# Mutating an antibody Fv against a GreA/GreB family elongation factor

The target was a GreA/GreB family elongation factor from an unclassified Bradyrhizobium, possibly a single domain of it.

Target sequence: MTDENNLEGVIRMGSRVTYRDDETGASREIVLVYPHEANIELNRVSVLTPVGAALIGLSPGQRIDFETPHKRTRGLTVLAVSE

Starting Fv, numbered sequentially along each chain: VH: QVQLQESGPGLVKPSETLSLTCTVSGGSISSEFVSWGWIRQPPGKGLEWIGSIHDDGSTSYNPSLKSRVTISVDTSKNQFSLKMNSMTAADTAVYYCARERFELITEGGRRFSLLIVYWGQGTLVTVSS VL: QSALTQPPSVSGAPGQRVAISCTGSSANIGAGLYVHWYQQLPRTAPKLLIYGSSKRPSGVPDRFSGSQSGTSASLVITGLQPEDEADYFCQSYDFSLNALVFGTGTKVTVL

In silico complex, binder last:
């Protein structure tokens, strides 16, 4: 049985993402959106933000470091991705 | 090479609606991380972004123009369009269509940036009083 | 008015160095958003000159360079040539306006 990946769960525009902030251990659920759709109160995060850019292209289990606007390095680990 | 060409009337009467179309050749209009925009430049003045349409069909508009602008896409014709209502003399400008890209830049950090990668040749639209 | 401010004009003799500033705010350049530059030759459409604040597209001479610091960016032309006489616009994104924004434009004159 050779299938598919269940779409691999690769993060793209419109993905719903659960990730862990590796510094604090806290998890968050967000939706990646274009800038005009951003809304922090609804956890809609623009691709133009550091965290949005870090998440694009990742899959569950992957980790990445990124630089915040305040020039601090933060790490995150992707826990789950859905459409 | 992607190429963009504006078409539409060069003259519009006050209070009427401007309708412009941009034909895209040399590349698909349906591309991830690409959006299609309209920018205008009044004679002798600077550039003003009007709005863009993204690959998922959603639109972004300049807040100062949002109430009278509609941008749409026709993927079967590889075209996108601008409609702008209630034209006045202040809307006289060269109108450019554009291919915009969310470009990932990894030097010094990992950030997307929104830029204009290709511009059309522009079409002058005069609103005569 | 404009979210990004540029000097209206700069001038230099052939071979000289000129610099064009692009001053923004915490809502755009100061939020870590990159700055792009466009060259507009007389009676032509703008053309991408510098992106990501400092990167040159293929075909752009290395005498054009860009940088960004704080809430400002700069375009530098070294070895100024007569064909560099044009208008130059910076561009970024503004989170407060939720809009793509251009600088006020700078005319470069070659003496």
């Amino acid at each position: 049985m050779t299938d598919e990946n269940n779409l691999e769960g690769v993060i793209r525009m419109g993905s719903r993402v659960t990730y862990r902030d590796d510094e604090t251990g806290a998890s968050r659920e967000i939706v990646l959106v274009y800038p005009h759709e951003a809304n922090i109160e609804l956890n809609r995060v623009s691709v133009l933000t550091p965290v949005g850019a870090a998440l694009i292209g990742l899959s569950p289990g992957q980790r990445i470091d990124f630089e915040t606007p305040h020039k601090r390095t933060r790490g995150l680990t992707v826990l789950a991705v859905s459409e | 090479q992607v190429q963009l060409q504006e078409s539409g009337p060069g003259l519009v009467k006050p209070s009427e609606t401007l309708s412009l179309t941009c034909t895209v050749s040399g590349g698909s209009i349906s591309s991830e991380f690409v959006s299609w925009g309209w920018i205008r430049q009044p004679p002798g003045k600077g550039l003003e972004w009007i709005g863009s349409i993204h690959d998922d069909g959603s639109t972004s508009y300049n807040p100062s123009l949002k109430s009278r602008v509609t941008i749409s896409v026709d993927t079967s014709k590889n075209q996108f369009s601008l409609k702008m209502n209630s034209m006045t003399a202040a809307d006289t400008a060269v109108y450019y269509c554009a291919r915009e890209r969310f470009e990932l830049i990894t030097e010094g950090g990992r950030r997307f940036s929104l830029l204009i990668v290709y511009w059309g040749q522009g079409t002058l639209v005069t609103v005569s009083s | 008015q404009s979210a990004l401010t540029q000097p209206p004009s700069v001038s230099g003799a052939p071979g000289q160095r000129v610099a064009i500033s692009c001053t923004g705010s915490s809502a755009n350049i100061g939020a870590g958003l990159y700055v792009h530059w466009y060259q507009q030759l007389p009676r032509t459409a703008p053309k991408l000159l510098i992106y990501g604040s400092s990167k040159r597209p293929s075909g752009v001479p290395d005498r054009f360079s860009g940088s960004q610091s704080g809430t400002s960016a700069s375009l530098v032309i070294t070895g100024l040539q007569p064909e560099d006489e044009a208008d130059y616009f910076c561009q970024s994104y503004d989170f407060s306006l939720n809009a793509l924004v251009f600088g006020t434009g700078t005319k470069v004159t070659v003496l």

Every structure and binding outcome here comes from prediction, and nothing was measured.

Trial 1. Heavy H54→Q + D55→F + S60→R + R111→Y was predicted to bind worse than the starting design, which was kept. Heavy H54 had lain against target Y34 and H36, and heavy S60 against H36. Heavy D55 had hydrogen-bonded to target Y34, and heavy R111 to the backbone of target L48. The variant could not be placed reliably, and no single mutation could be blamed.

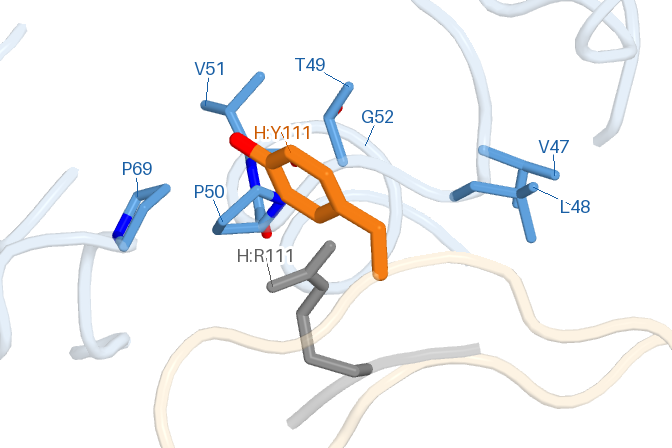
Heavy R111→Y is overlaid on the earlier pose near target L48, T49 and P50, with the old side chain gray, the new one orange and target residues blue. The close-ups each come from a single predicted structure, whose polar contacts are dashed; a bond that most other predictions lack is treated as absent in the text.

Trial 2. With heavy S31→E + H54→F + S60→A + L114→Y, the modelled interface improved greatly, giving a new best design. In CDR-H2, F54 kept the contacts with target Y34 and H36, and A60 stayed against H36. In CDR-H3, Y114 rested on target L48, which leucine had only grazed. Heavy position 31 made no steady contact either way. Better nonpolar packing may have helped, but the credit belonged to all four together.

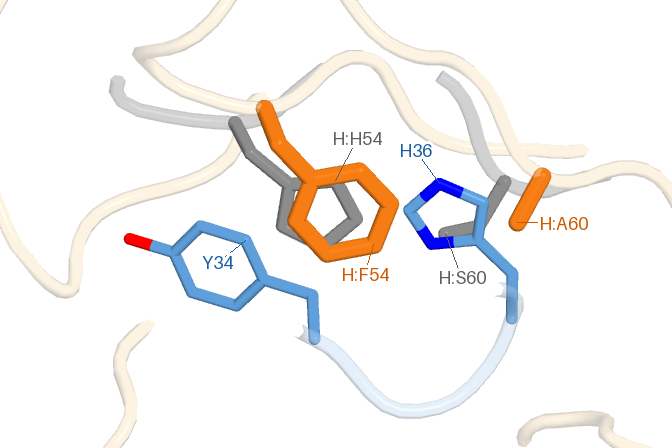
Heavy H54→F + S60→A is shown with target Y34 and H36.

Trial 3. Light Y93→S was computed to be strongly unfavorable against the best design so far. This CDR-L3 tyrosine had covered target P35 and L48, and with serine no dependable pose emerged. A small polar side chain probably could not replace a broad ring against two nonpolar residues.

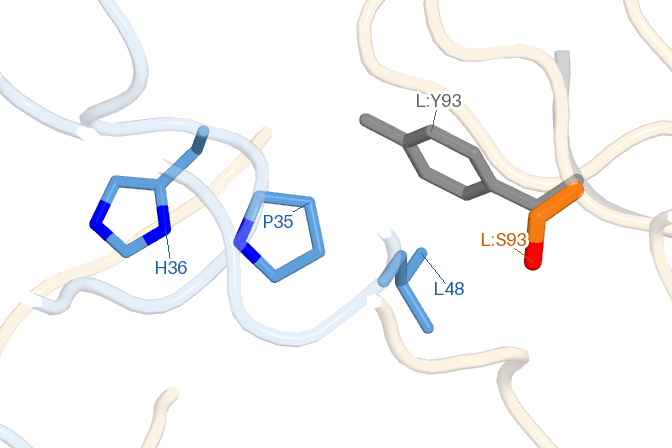
Light Y93→S is overlaid on the earlier pose near target P35, H36 and L48.

Trial 4. Heavy F102→W was expected to hurt considerably. From CDR-H3, the phenylalanine had touched target Y34, P35, V47 and L48 at once. Tryptophan left the binding position uncertain. Although also aromatic, it may have been too bulky for a site bordered by so many residues.

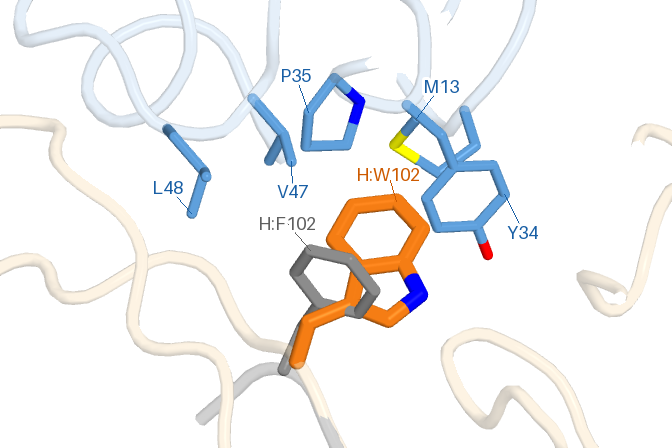
Heavy F102→W is overlaid on the earlier pose among target Y34, P35, V47 and L48.

Trial 5. The modelled interface deteriorated sharply with heavy R110→Y. This CDR-H3 arginine had lain along target A53 and hydrogen-bonded to the backbone of A53 and I56. The variant had no trustworthy pose. Arginine offers backbone carbonyls several donors on a flexible arm, which a rigid ring with one hydroxyl presumably could not imitate.

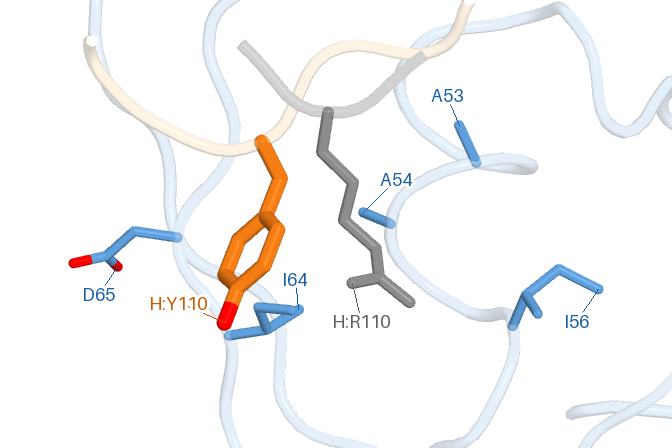
Heavy R110→Y is shown with target A53, A54, I56 and I64.

Trial 6. Heavy E32→R was predicted to bind better and became the best design so far. The CDR-H1 glutamate had formed a salt bridge with target R12, whereas the arginine lay against R12 and brought two positive charges together. Arginines can stack, but these contacts did not readily explain the gain.

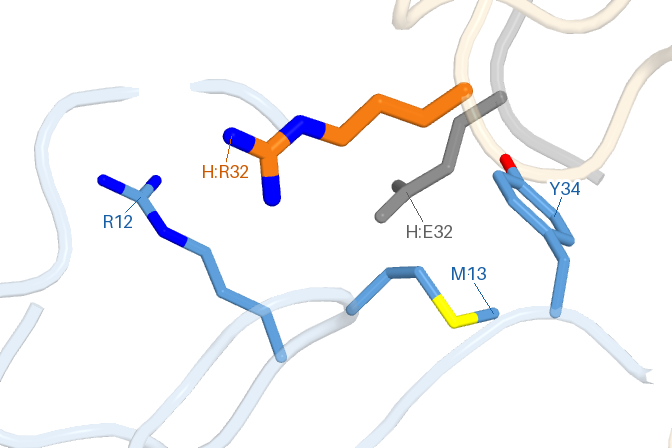
Heavy E32→R is shown with target R12, M13 and Y34.

Trial 7. Heavy L104→M, in CDR-H3, was predicted to bind much worse. Both side chains only brushed target A53, and the one loss elsewhere was the contact of heavy R111 with target T49. So small a difference did not account for the result, though the branched leucine may have helped shape the loop.

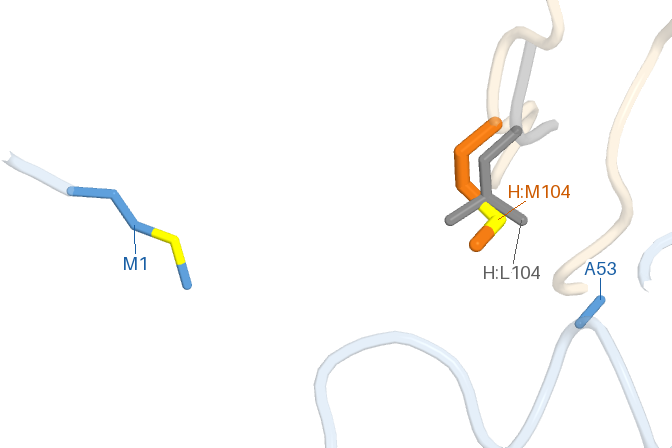
Heavy L104→M is shown with target M1 and A53.

Trial 8. Heavy F54→L + G109→R + Y114→L + light F95→Y was computed to be highly unfavorable. Heavy F54 had met target Y34 and H36, and light F95 had met target L48. Heavy G109 and Y114 had only skimmed target E67 and L48, respectively. The complex could not be modelled with confidence. Losing two rings, adding a hydroxyl near a leucine or replacing a flexible glycine could each have contributed.

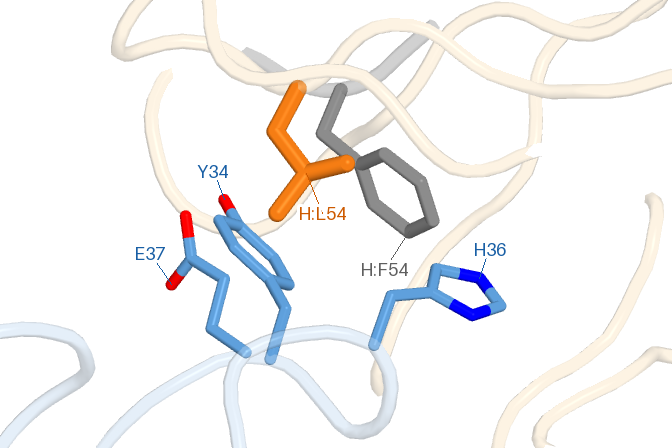
Heavy F54→L is shown with target Y34, H36 and E37.

Trial 9. Heavy S58→Y + G108→D was expected to hurt badly. Heavy S58 had hydrogen-bonded to target H36, while heavy G108 had been at the edge of target E67. No reliable pose was found. Tyrosine may have crowded the histidine, or aspartate may have repelled the glutamate, but the effects were not separated.

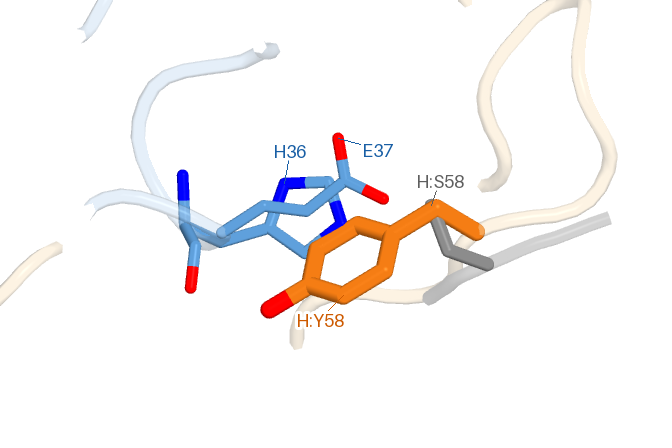
Heavy S58→Y is overlaid on the earlier pose near target H36 and E37.

Trial 10. With heavy R32→L + F33→Y + S58→R + T59→I, the modelled interface deteriorated. Heavy L32 lost touch with target R12. Heavy Y33 kept target M13 but lost the contact with I56 and a backbone hydrogen bond to Y34. Heavy R58 traded the hydrogen bond to target H36 for a salt bridge with E37, also approaching the like-charged R44. Heavy position 59 still only grazed H36. The new salt bridge, and relief of the charge repulsion between heavy D56 and target E37, apparently did not offset the losses.

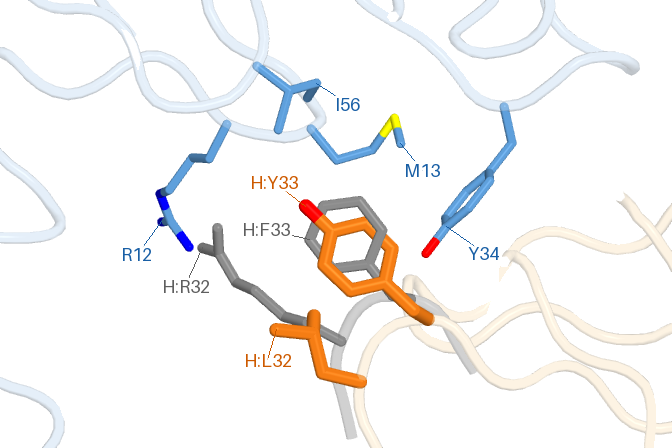
Heavy F33→Y + R32→L is shown with target R12, M13, Y34 and I56.

Trial 11. Heavy V117→D + light N98→K was computed to be favorable and was carried forward. In CDR-L3, N98 had scarcely reached target P35 and H36, whereas the longer lysine lay along H36 and hydrogen-bonded to the backbone of A38. Heavy position 117 made no steady contact in either form. Elsewhere, heavy F33 gained contacts with target Y34 and V47, heavy Y114 settled back on L48, and heavy R111 lost T49. The lysine offered the more visible explanation, but it was not tested alone.

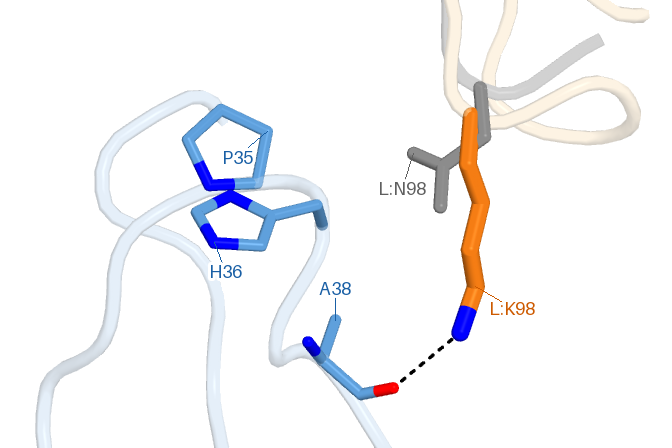
Light N98→K is shown with target P35, H36 and A38.

Trial 12. Heavy R111→Y + F112→M was predicted to bind far worse than the new best design. Heavy R111 had hydrogen-bonded to the backbone of target L48 and touched P50, while heavy F112 had covered target V47, A53 and I56. With these polar and nonpolar CDR-H3 contacts both altered, the pose became uncertain.

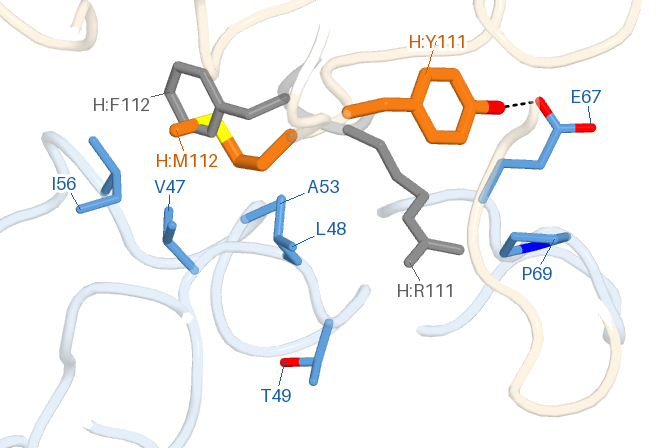
Heavy R111→Y + F112→M is shown with target V47, L48, A53 and I56.

Trial 13. Heavy R111→Y alone was also expected to hurt greatly. The model again gave no secure placement, so this mutation sufficed for a large predicted loss. Tyrosine probably could not both reach the backbone of target L48 and lie against P50 as arginine had.

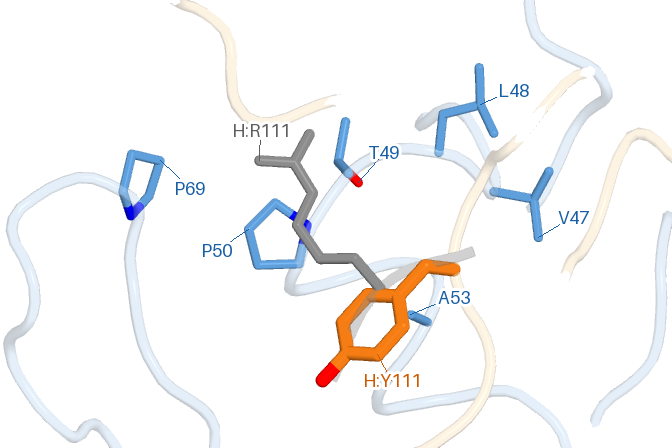
Heavy R111→Y is overlaid on the earlier pose near target L48, T49 and P50.

Trial 14. The modelled interface deteriorated severely with heavy F112→M + S113→V. Heavy S113 had barely reached target L48, and the variant's pose was unresolved. Methionine may have covered target V47, A53 and I56 less well than the ring, or the branched valine may have strained CDR-H3.

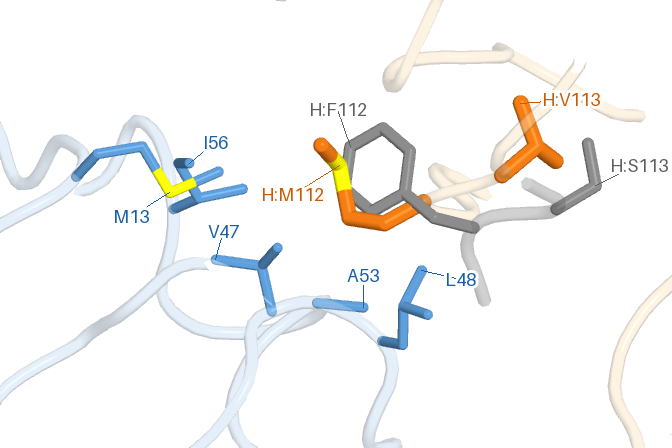
Heavy F112→M + S113→V is shown with target V47, L48, A53 and I56.

Trial 15. Heavy A60→E + F102→I + G108→D + light F95→L was computed to be very unfavorable. It put acids where small residues had neighbored target H36 and E67, and removed two rings that had touched target L48. No convincing pose resulted. Together with trial 4, this was consistent with a close fit for phenylalanine at heavy 102, although the other mutations clouded that inference.

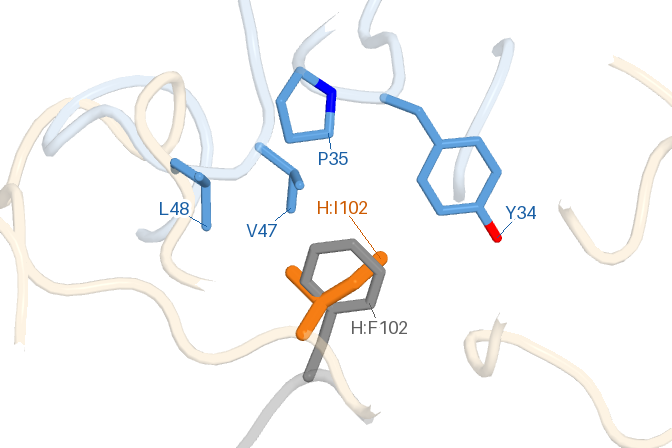
Heavy F102→I is overlaid on the earlier pose among target Y34, P35, V47 and L48.

Trial 16. Light Y93→A was predicted to bind much worse. Alanine lost target P35 and only grazed L48, and heavy F33 lost its contacts with target Y34 and V47. Since serine had also fared poorly, the missing bulk of the ring seemed a likelier cause than the replacement's polarity.

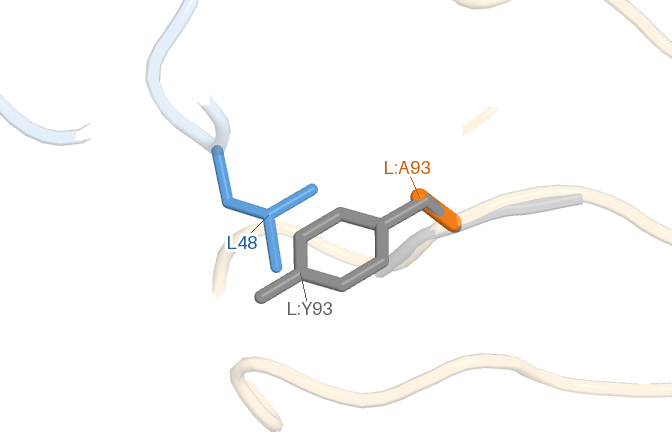
Light Y93→A is shown with target L48, the old binder overlaid on the new pose.

Trial 17. Heavy V34→T + F112→M was expected to hurt. Heavy position 34 remained at the fringe of target Y34. Heavy M112 kept target V47 and gained L48, but gave up A53 and I56. Heavy R110 gained a contact with target A54 and a hydrogen bond to the I56 backbone, yet heavy R111 lost its bond to L48 and heavy F33 lost Y34 and V47. Methionine seemed to span this patch poorly, though it was never tried alone.

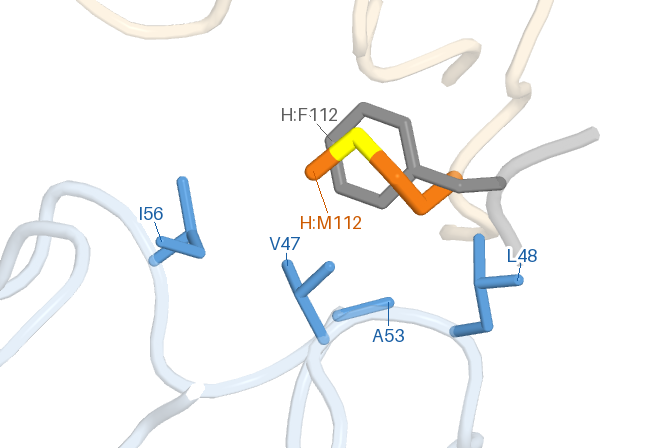
Heavy F112→M is shown with target V47, L48, A53 and I56.

The best design overall came from trial 11 and carried heavy S31→E + E32→R + H54→F + S60→A + L114→Y + V117→D + light N98→K. It had a confidently modelled interface and was predicted to bind far better than the starting design.

Final sequence: VH: QVQLQESGPGLVKPSETLSLTCTVSGGSISERFVSWGWIRQPPGKGLEWIGSIFDDGSTAYNPSLKSRVTISVDTSKNQFSLKMNSMTAADTAVYYCARERFELITEGGRRFSYLIDYWGQGTLVTVSS VL: QSALTQPPSVSGAPGQRVAISCTGSSANIGAGLYVHWYQQLPRTAPKLLIYGSSKRPSGVPDRFSGSQSGTSASLVITGLQPEDEADYFCQSYDFSLKALVFGTGTKVTVL

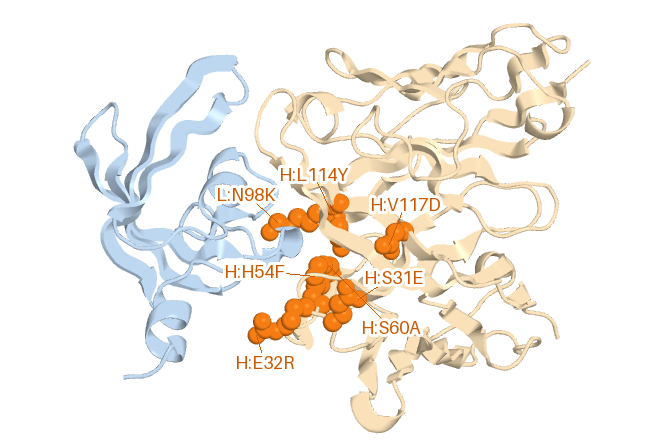
The whole final complex is shown with the target pale blue, the binder pale orange and side chains that differ from the start as orange spheres.

The predictions favored aromatic cover over the target's largely nonpolar surface of M13, Y34, P35, V47, L48, A53 and I56. Single mutations supported phenylalanine at heavy 102 and tyrosine at light 93. Support for heavy F33, F54, F112 and Y114 and light F95 came from contacts and combined mutations.

For polar contacts, the predictions favored long donors reaching the target backbone: heavy R110 to A53, heavy R111 to L48 and, less certainly, light K98 to A38. The best design also kept short hydrogen-bonding side chains, heavy D55 at target Y34 and heavy S58 at H36. Heavy R32 and L104 were preferred for reasons the contacts left unclear.

The changes to avoid, by these predictions, were shrinking light Y93, enlarging heavy F102 to tryptophan, replacing heavy R110 or R111 with tyrosine, and putting methionine at heavy 104. Variants that replaced heavy F112, G108 or G109 were also disfavored, though always alongside other mutations, and a salt bridge was no guarantee of better predicted binding.